A phenylalanine stands out from a helix of the Bet v1-like protein, offering an aromatic ring amid charged side chains. The binder considered here, an antibody Fv, is modelled over this ring and the neighbouring loops.

Target sequence: MSTTHNTESRVIKAPASKVWEVLRAQDFRFWSLVKCVEFSSTPSDVGGIRTTMFVDGTVQKHRLVELSEVARSLTYEIVESEPAAPSLSAQHTLRVFHVSTDDTAFVQWSSDYSSDSSLETVMDAKFKKLDALAELAKATEN

Starting design: VH: QITLKESGPTLVKPTQTLTLTCTVSGFDLTHYPVHWIRQPPGKALEWLGVIYLNGSTNYNAAFMSRLTITKDNSKNQVVLTMNNMDPVDTATYYCARALSLLGLFIYWGQGTLVTVSS VL: DIQMTQSPSSLSASVGDRVTITCKASQDIIDKLAWYQQKPGKAPKLLIYDASNRFTGVPDRFSGSGYGTDFTFTISSLQPEDIATYFCQQRRSLPLTFGQGTKLEIK

The two are predicted to dock like this:
Amino acid sequence: MSTTHNTESRVIKAPASKVWEVLRAQDFRFWSLVKCVEFSSTPSDVGGIRTTMFVDGTVQKHRLVELSEVARSLTYEIVESEPAAPSLSAQHTLRVFHVSTDDTAFVQWSSDYSSDSSLETVMDAKFKKLDALAELAKATEN
Amino acid sequence: QITLKESGPTLVKPTQTLTLTCTVSGFDLTHYPVHWIRQPPGKALEWLGVIYLNGSTNYNAAFMSRLTITKDNSKNQVVLTMNNMDPVDTATYYCARALSLLGLFIYWGQGTLVTVSS
Amino acid sequence: DIQMTQSPSSLSASVGDRVTITCKASQDIIDKLAWYQQKPGKAPKLLIYDASNRFTGVPDRFSGSGYGTDFTFTISSLQPEDIATYFCQQRRSLPLTFGQGTKLEIK
């Protein structure tokens, strides 16, 4: 299995617009592993930095690379991490698709890592994404 | 290869303090939390607590009055201290590393049986 | 704290039988339930994560299902090497809590 790409996904029984509103805020208040997020600028500003503090003590600075309201997509990269991240140049994308047959949302969270990322790093990222997607479902499906 | 190994006394008298050391290899304590979990003979596993990357801890409330977890990143050691041991504390004690912060425990030490008796 | 109640506490079955074990959470845990196998004198081994997903290298005969509070673990065709204690674990919130286990014997 390649260690350069990871995609996790979930069908959430809520309208795509509702799920997107939660994700586009970029504060991740739905995710119990995130302690807080601090923005250096307006959250929608491309090139803007947010600082994400995790409950385990990890602190990361994320730069917004792309935001599309039409596509319901955002892409970010990690530009600083304490402790140091093995793949700071990786791009991470959240996308929300409308599922027309039952008016639900299909959410993808994908990452493209540099070729030097370990399998263990990719596996840890996988489970973090699965956890976050489950909590997103809980927060939006009410 | 990721390994964890518990070491310390196997016999403790009631009221004494238990100190167990988990020595880790193959991963960095500055990047991964370590958990302590125990299993009384024939009974369910009990989660005791976790020490995070930055040294902060979260303890099971049932044990927090007498439980301390510390670590030394340079020695690759995580230390469990439990005060005022009682015969009901007889158990196999494990240190473990999870794949996520909320515990998919893939990597376990072999466990060490601690018997509390007079 | 989220309590995990597992049933049955013990089970005896023949090779080739279908085995079913249930686990109930005292609160909604979404799909954040894992199943472990523990052989005597050994540390637990992860079999199923997030209710229904087999961990790497786990044989197809092991499966799980459930959502919310009610969860089921199944061995589709029991093998001699499956003698062990099986238990669930919720990972929705701290403190992490475990079922009391189901001791599985062949016969």
């Amino acid at each position: 299995m390649s260690t350069t790409h990871n995609t996790e996904s979930r069908v959430i029984k809520a309208p795509a617009s509702k799920v997107w509103e939660v994700l586009r805020a970029q504060d991740f208040r739905f995710w119990s592993l995130v302690k807080c997020v601090e923005f250096s600028s307006t959250p929608s500003d491309v090139g803007g930095i947010r600082t994400t503090m995790f409950v385990d003590g990890t602190v990361q600075k994320h730069r917004l690379v792309e935001l599309s309201e039409v596509a319901r997509s955002l892409t970010y990269e990690i530009v600083e991490s304490e402790p140091a991240a093995p793949s700071l140049s990786a791009q991470h994308t959240l996308r929300v698709f409308h599922v027309s047959t039952d008016d639900t949302a299909f959410v993808q969270w994908s990452s493209d890592y540099s070729s030097d990322s370990s399998l263990e790093t990719v596996m840890d990222a996988k489970f973090k994404k699965l956890d976050a997607l489950a909590e997103l479902a809980k927060a939006t499906e009410n | 290869q990721i390994t964890l190994k518990e070491s310390g006394p196997t016999l403790v008298k009631p009221t004494q303090t238990l100190t167990l050391t988990c020595t880790v290899s193959g991963f960095d304590l500055t990047h991964y939390p370590v958990h302590w979990i125990r299993q009384p003979p024939g009974k369910a596993l009990e989660w005791l607590g976790v020490i995070y990357l930055n040294g902060s801890t979260n303890y099971n409330a049932a044990f927090m009055s007498r439980l301390t977890i510390t670590k030394d990143n340079s020695k690759n050691q995580v230390v469990l201290t439990m005060n005022n041991m009682d015969p009901v504390d007889t158990a196999t004690y494990y240190c473990a590393r999870a794949l996520s912060l909320l515990g998919l425990f893939i990597y376990w030490g072999q466990g060490t049986l601690v018997t509390v008796s007079s | 704290d989220i309590q995990m109640t597992q049933s049955p506490s013990s089970l005896s079955a023949s090779v080739g039988d279908r085995v079913t074990i249930t686990c109930k959470a005292s609160q909604d845990i979404i799909d954040k339930l894992a199943w472990y196998q523990q052989k005597p004198g050994k540390a637990p081994k992860l079999l199923i994560y997030d209710a229904s997903n087999r961990f790497t290298g786990v044989p197809d005969r092991f499966s799980g299902s459930g959502y919310g509070t009610d969860f089921t673990f199944t061995i589709s065709s029991l093998q001699p090497e499956d003698i062990a204690t099986y238990f669930c674990q919720q990972r929705r919130s701290l403190p992490l809590t475990f079922g009391q286990g189901t001791k599985l014997e062949i016969k």

All structures and binding effects described here come from computation, not measurement. Numbering is sequential along each chain and follows no antibody scheme. Binder residues are labelled VH or VL, and unlabelled residues belong to the target.

At the start, VH Leu99, VH Leu104 and VL Tyr49 surround the ring, Phe127. Salt bridges reach Glu120, Asp131, Lys138 and Arg10, while CDR-H2 rests on the loop residue Asp56.

## Mutant 1: VH L99W and L101R

Together, VH L99W and L101R are predicted to destabilize the complex. In the starting CDR-H3, VH Leu99 lies against Phe127, and VH Leu101 against Leu33 and Asp56. The mutant cannot be placed reliably, so its contacts are unknown. Either the bulky indole or the new charge may fit poorly. Neither mutation is kept.

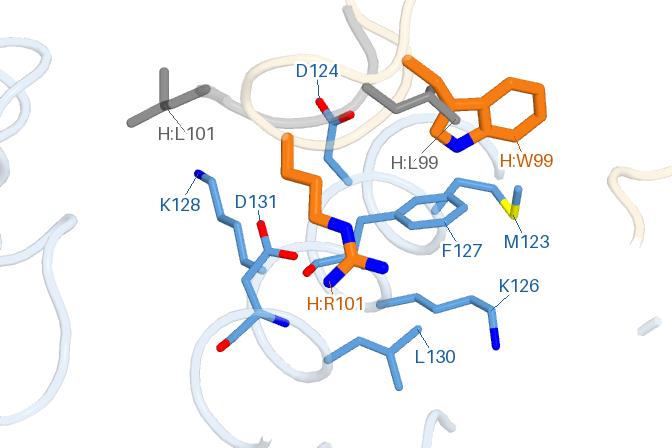
VH L99W and L101R are laid onto the earlier pose near Asp124, Phe127 and Asp131, with old side chains gray, new ones orange and target residues blue. Each close-up shows one of several predicted models, with close polar atoms joined by dashes; some don't hold up in repeat predictions, and the text doesn't count them.

## Mutant 2: VH L53N and VL K32F

When introduced into this binder, VH L53N and VL K32F improve predicted binding. In CDR-H2, VH Leu53 touches Asp56 and Pro83; the asparagine gives up the proline and hydrogen-bonds to Asp56 and Thr58. In CDR-L1, VL Phe32 forfeits the lysine's salt bridge to Asp131, but still covers Asp131 and Ala134 and extends to Glu135.

An amide plausibly suits the polar loop, and a flat ring the helix surface, although their contributions cannot be separated. This mutant becomes the best design so far.

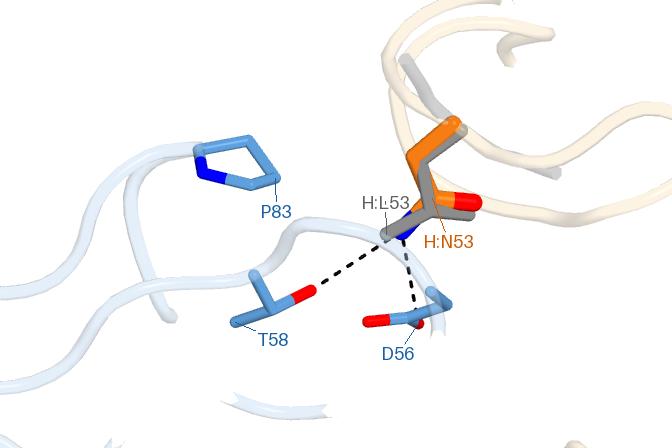
VH L53N is shown with Asp56, Thr58 and Pro83.

## Mutant 3: VH L99Y

Carrying VH L99Y, the binder is expected to attach more firmly. The leucine reaches only Phe127, whereas the tyrosine lies along Glu120, Met123, Asp124 and Phe127 and hydrogen-bonds to Glu120. VH Tyr32 and VH Ser100 also gain helix contacts, though VH Asn53 loses its bond to Thr58.

A ring with a polar tip appears well matched to this partly oily, partly acidic surface. The earlier tryptophan lacks that hydroxyl, but its accompanying mutation clouds the comparison. VH L99Y is carried forward.

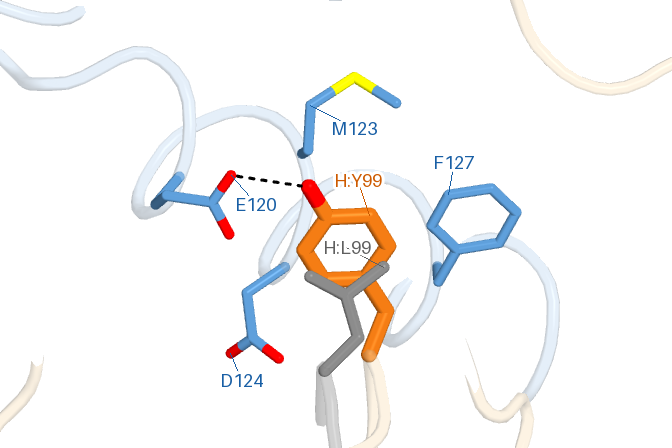
VH L99Y is shown with Glu120, Met123, Asp124 and Phe127.

## Mutant 4: VH Y52W

Relative to the best design so far, VH Y52W is predicted to be roughly neutral for binding. Either ring at this CDR-H2 position leans on Asp56, and the larger one finds no additional partner. The tyrosine stays.

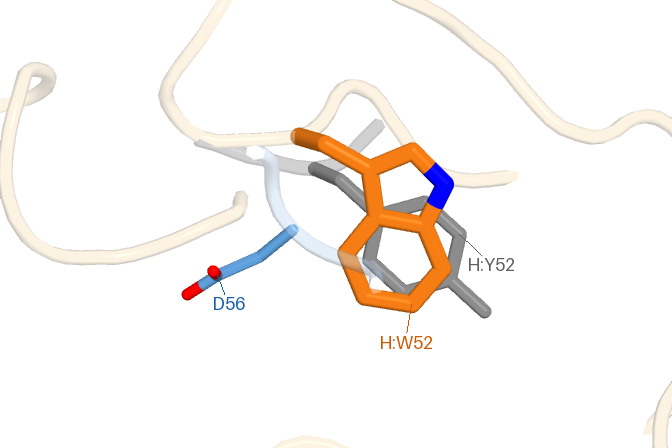
VH Y52W is shown beside Asp56.

## Mutant 5: VH S100D and L101Y

The computed verdict on VH S100D with L101Y is greatly reduced binding. In CDR-H3, VH Ser100 nestles against Phe127 and Lys128, hydrogen-bonding to Asp131 and, through its backbone, to Asp124. VH Leu101 meets Leu33 and Asp56.

No dependable model of the new complex emerges. A carboxylate between two target aspartates would probably be repelled, and the tyrosine may crowd the loops, but either could be responsible. Both are discarded.

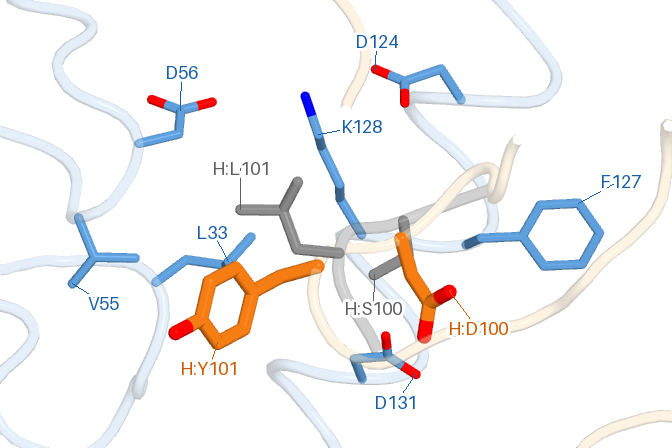
VH S100D and L101Y are shown with target residues including Leu33, Asp56, Asp124, Phe127 and Asp131.

## Mutant 6: VH R97H

VH R97H leaves the modelled stability of the complex about unchanged. At the base of CDR-H3, a salt bridge to Glu120 becomes a hydrogen bond. VH Tyr107 loses its hold on that glutamate, while VH Asn53 regains Thr58. These changes may offset one another, and the arginine is retained.

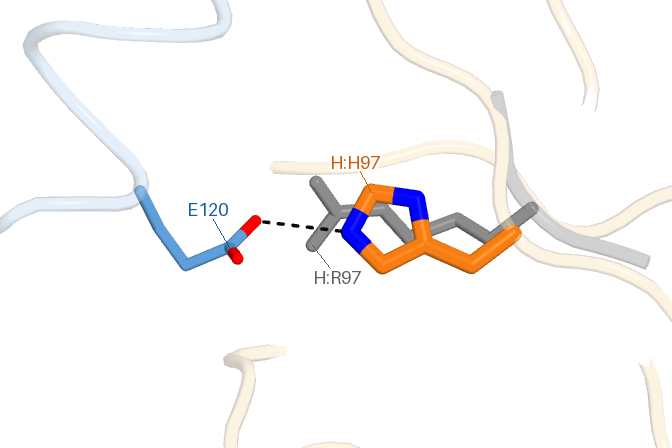
VH R97H is shown beside Glu120.

## Mutant 7: VL F32Y

Once introduced, VL F32Y severely impairs predicted binding. The ring still covers Asp131, Ala134 and Glu135, and adds hydrogen bonds to Glu135 and the backbone of Asp131. Meanwhile, VH Ser100 loses its contacts with Asp124, Phe127 and Lys128.

The hydroxyl may shift the binder on the helix or be costly to strip of water, though the contacts alone do not explain so large a loss. The phenylalanine stays.

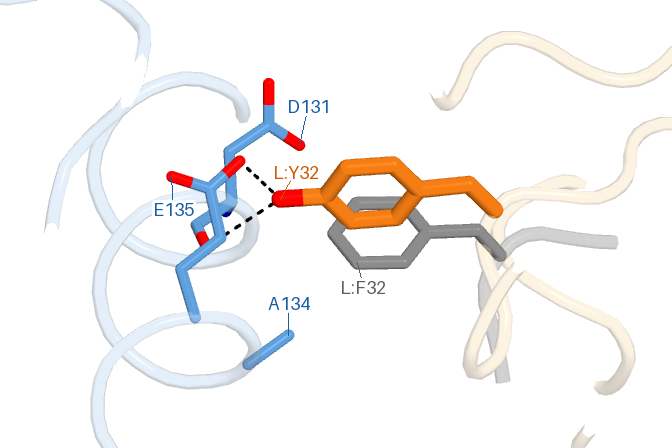
VL F32Y is shown with Asp131, Ala134 and Glu135.

## Mutant 8: VH A98Y and VL D50F

With VH A98Y and VL D50F, the binder is expected to attach less firmly. VH Ala98 in CDR-H3 only grazes Asp124, and the tyrosine finds no lasting target contact. In CDR-L2, VL Asp50 sits near the like-charged Asp131, whereas the phenylalanine rests on Leu130 and Asp131. VH Ser100 loses touch with Lys128.

Relieving a repulsion looks helpful, so the tyrosine's bulk may be disturbing its loop, but neither mutation is tested alone. Neither is kept.

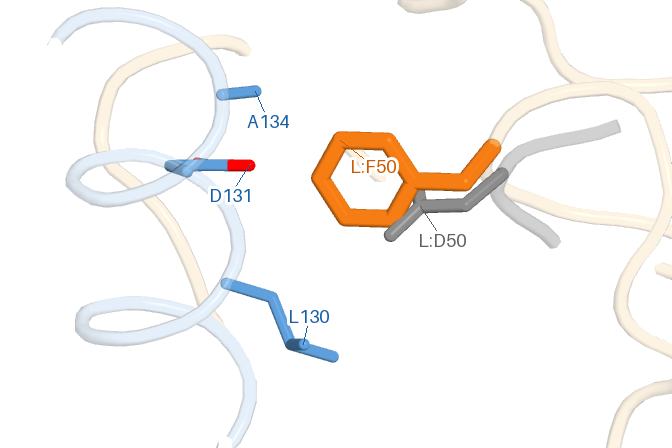
VL D50F is shown with Leu130, Asp131 and Ala134.

## Mutant 9: VH N54G

The verdict on VH N54G is essentially unchanged predicted binding. VH Asn54 contacts Asp56 and Gly57 and shares a backbone hydrogen bond with Asp56; glycine merely brushes Pro83. VH Asn53 also loses its bond to Asp56.

In apparent compensation, VH Ser56 bonds to the backbone of the target's Asp56, and VH His31 meets Pro86. The mutation is not adopted.

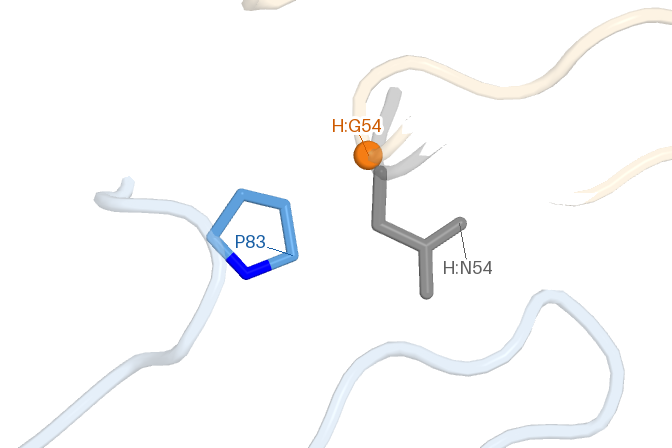
VH N54G is shown near Pro83, with the old binder laid onto the new pose.

## Mutant 10: VL Y49N

Against the best design so far, VL Y49N is predicted to be detrimental to binding. This framework tyrosine presses on Phe127, which the shorter asparagine scarcely reaches. VH Ser100 also loses Lys128, while VH Asn53 recovers Thr58. Lost ring-to-ring contact is the likeliest cause, and the tyrosine remains.

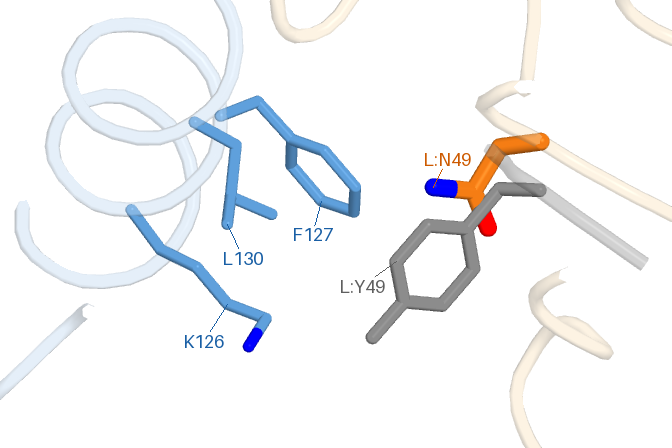
VL Y49N is shown with Lys126, Phe127 and Leu130.

## Mutant 11: VH S100T

VH S100T is computed to leave the complex about as stable as before. Threonine preserves the hydrogen bond to Asp131, but not the serine's contacts with Asp124, Phe127 and Lys128. This suggests that a small hydroxyl-bearing residue matters more here than those other contacts. The serine is retained.

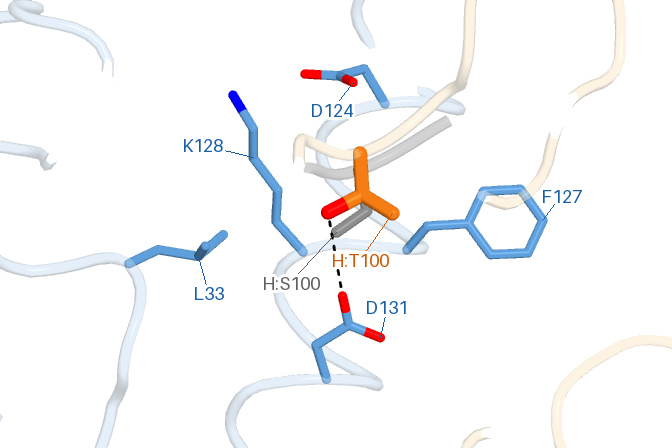
VH S100T is shown with Leu33, Asp124, Phe127, Lys128 and Asp131.

## Mutant 12: VH L104K and VL D28N

Introduced together, VH L104K and VL D28N sharply impair predicted binding. Beforehand, VH Leu104 in CDR-H3 lies against Phe127, and VL Asp28 in CDR-L1 pairs with Lys138. The mutant's position on the target is uncertain. Placing a charge beside the ring and neutralizing a salt bridge could each be costly, and both mutations are dropped.

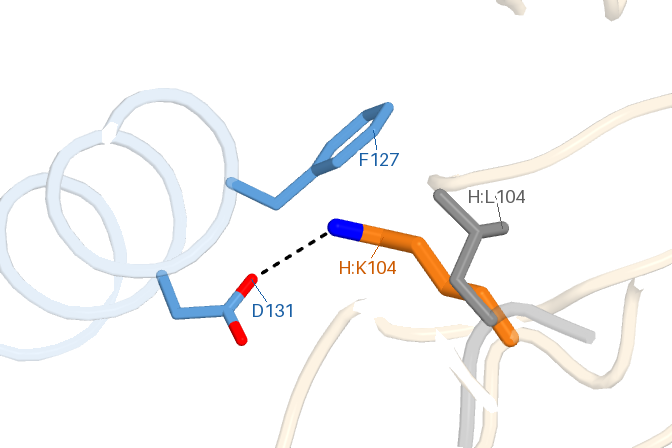
VH L104K is shown with Phe127 and Asp131.

## Mutant 13: VH L102R

Carrying VH L102R, the binder is expected to attach with about equal firmness. The CDR-H3 arginine keeps the leucine's contact with Asp131, adding a hydrogen bond to Ser32 and a salt bridge to Glu135. However, VL Arg92 now lies near the like-charged Lys138. That repulsion, or the cost of desolvating arginine, may cancel the gains. The leucine stays.

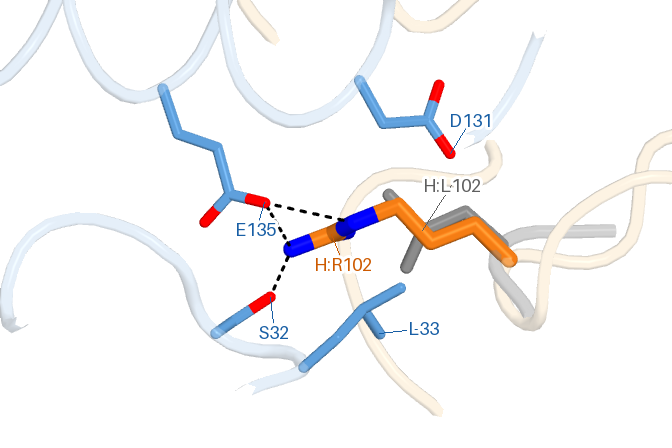
VH L102R is shown with Ser32, Leu33, Asp131 and Glu135.

## Mutant 14: VL D31E

Relative to the best design so far, VL D31E is predicted to be highly beneficial for binding. Either acid at this CDR-L1 position forms a salt bridge with Arg10, on a target strand, and elsewhere VH His31 gains contact with Pro86. The extra methylene may let the charges pair with less strain, although the contacts do not account for the size of the gain. The mutation is carried forward.

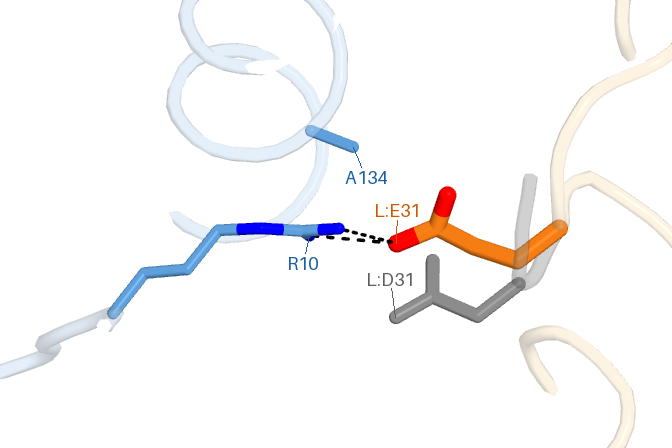
VL D31E is shown with Arg10 and Ala134.

## Mutant 15: VH Y32L

The modelled verdict on VH Y32L is little change in binding. Both side chains reach from CDR-H1 to Asp124, so this contact seems not to require a ring. The tyrosine is kept.

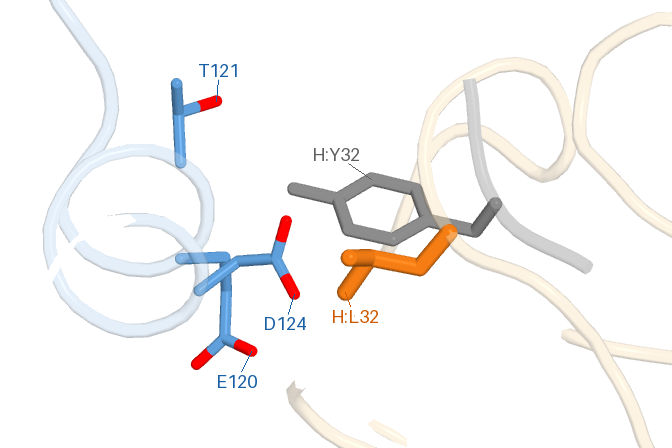
VH Y32L is shown with Glu120, Thr121 and Asp124.

## What the target asks of a binder

The best design overall combines VH L53N and L99Y with VL D31E and K32F. Its interface is confidently modelled, and it is predicted to bind far better than the starting design.

Final design: VH: QITLKESGPTLVKPTQTLTLTCTVSGFDLTHYPVHWIRQPPGKALEWLGVIYNNGSTNYNAAFMSRLTITKDNSKNQVVLTMNNMDPVDTATYYCARAYSLLGLFIYWGQGTLVTVSS VL: DIQMTQSPSSLSASVGDRVTITCKASQDIIEFLAWYQQKPGKAPKLLIYDASNRFTGVPDRFSGSGYGTDFTFTISSLQPEDIATYFCQQRRSLPLTFGQGTKLEIK

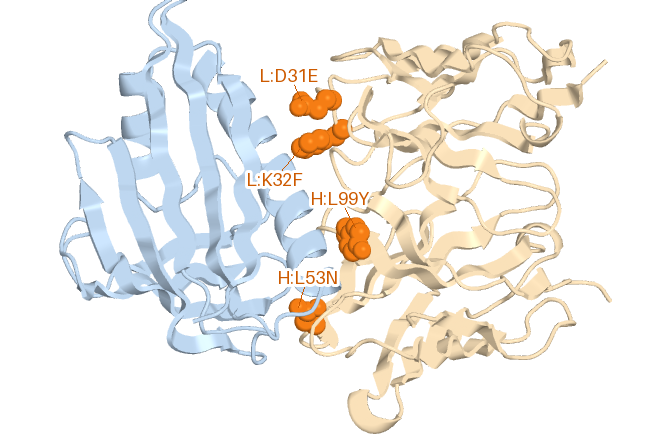
The final complex is shown with the target pale blue, the binder pale orange and the side chains that differ from the start as orange spheres.

The predictions favor a binder that covers the helix from Glu120 to Lys138 and surrounds Phe127 with aromatic or aliphatic side chains: VH Tyr99, VH Leu104 and VL Tyr49. The choice of ring depends on position. Tyrosine is favored at VH 99, where it reaches Glu120, but phenylalanine at VL 32, over Ala134.

Among polar contacts, they favor glutamate at VL 31 opposite Arg10, and accept serine or threonine at VH 100 beside Asp131. The best design also has VL Asp28 facing Lys138, and VH Asn53 and VH Leu101 against the loops, although the evidence for these comes only from paired mutations. VH positions 32, 52, 54, 97 and 102 tolerate the replacements tried, without benefit.

The predictions argue against a hydroxyl on the VL 32 ring or a short amide at VL 49. More tentatively, they disfavor an acid at VH 100, a charge at VH 104 and extra bulk at VH 98 or 101. On this surface, added hydrogen bonds and salt bridges do not by themselves ensure stronger predicted binding.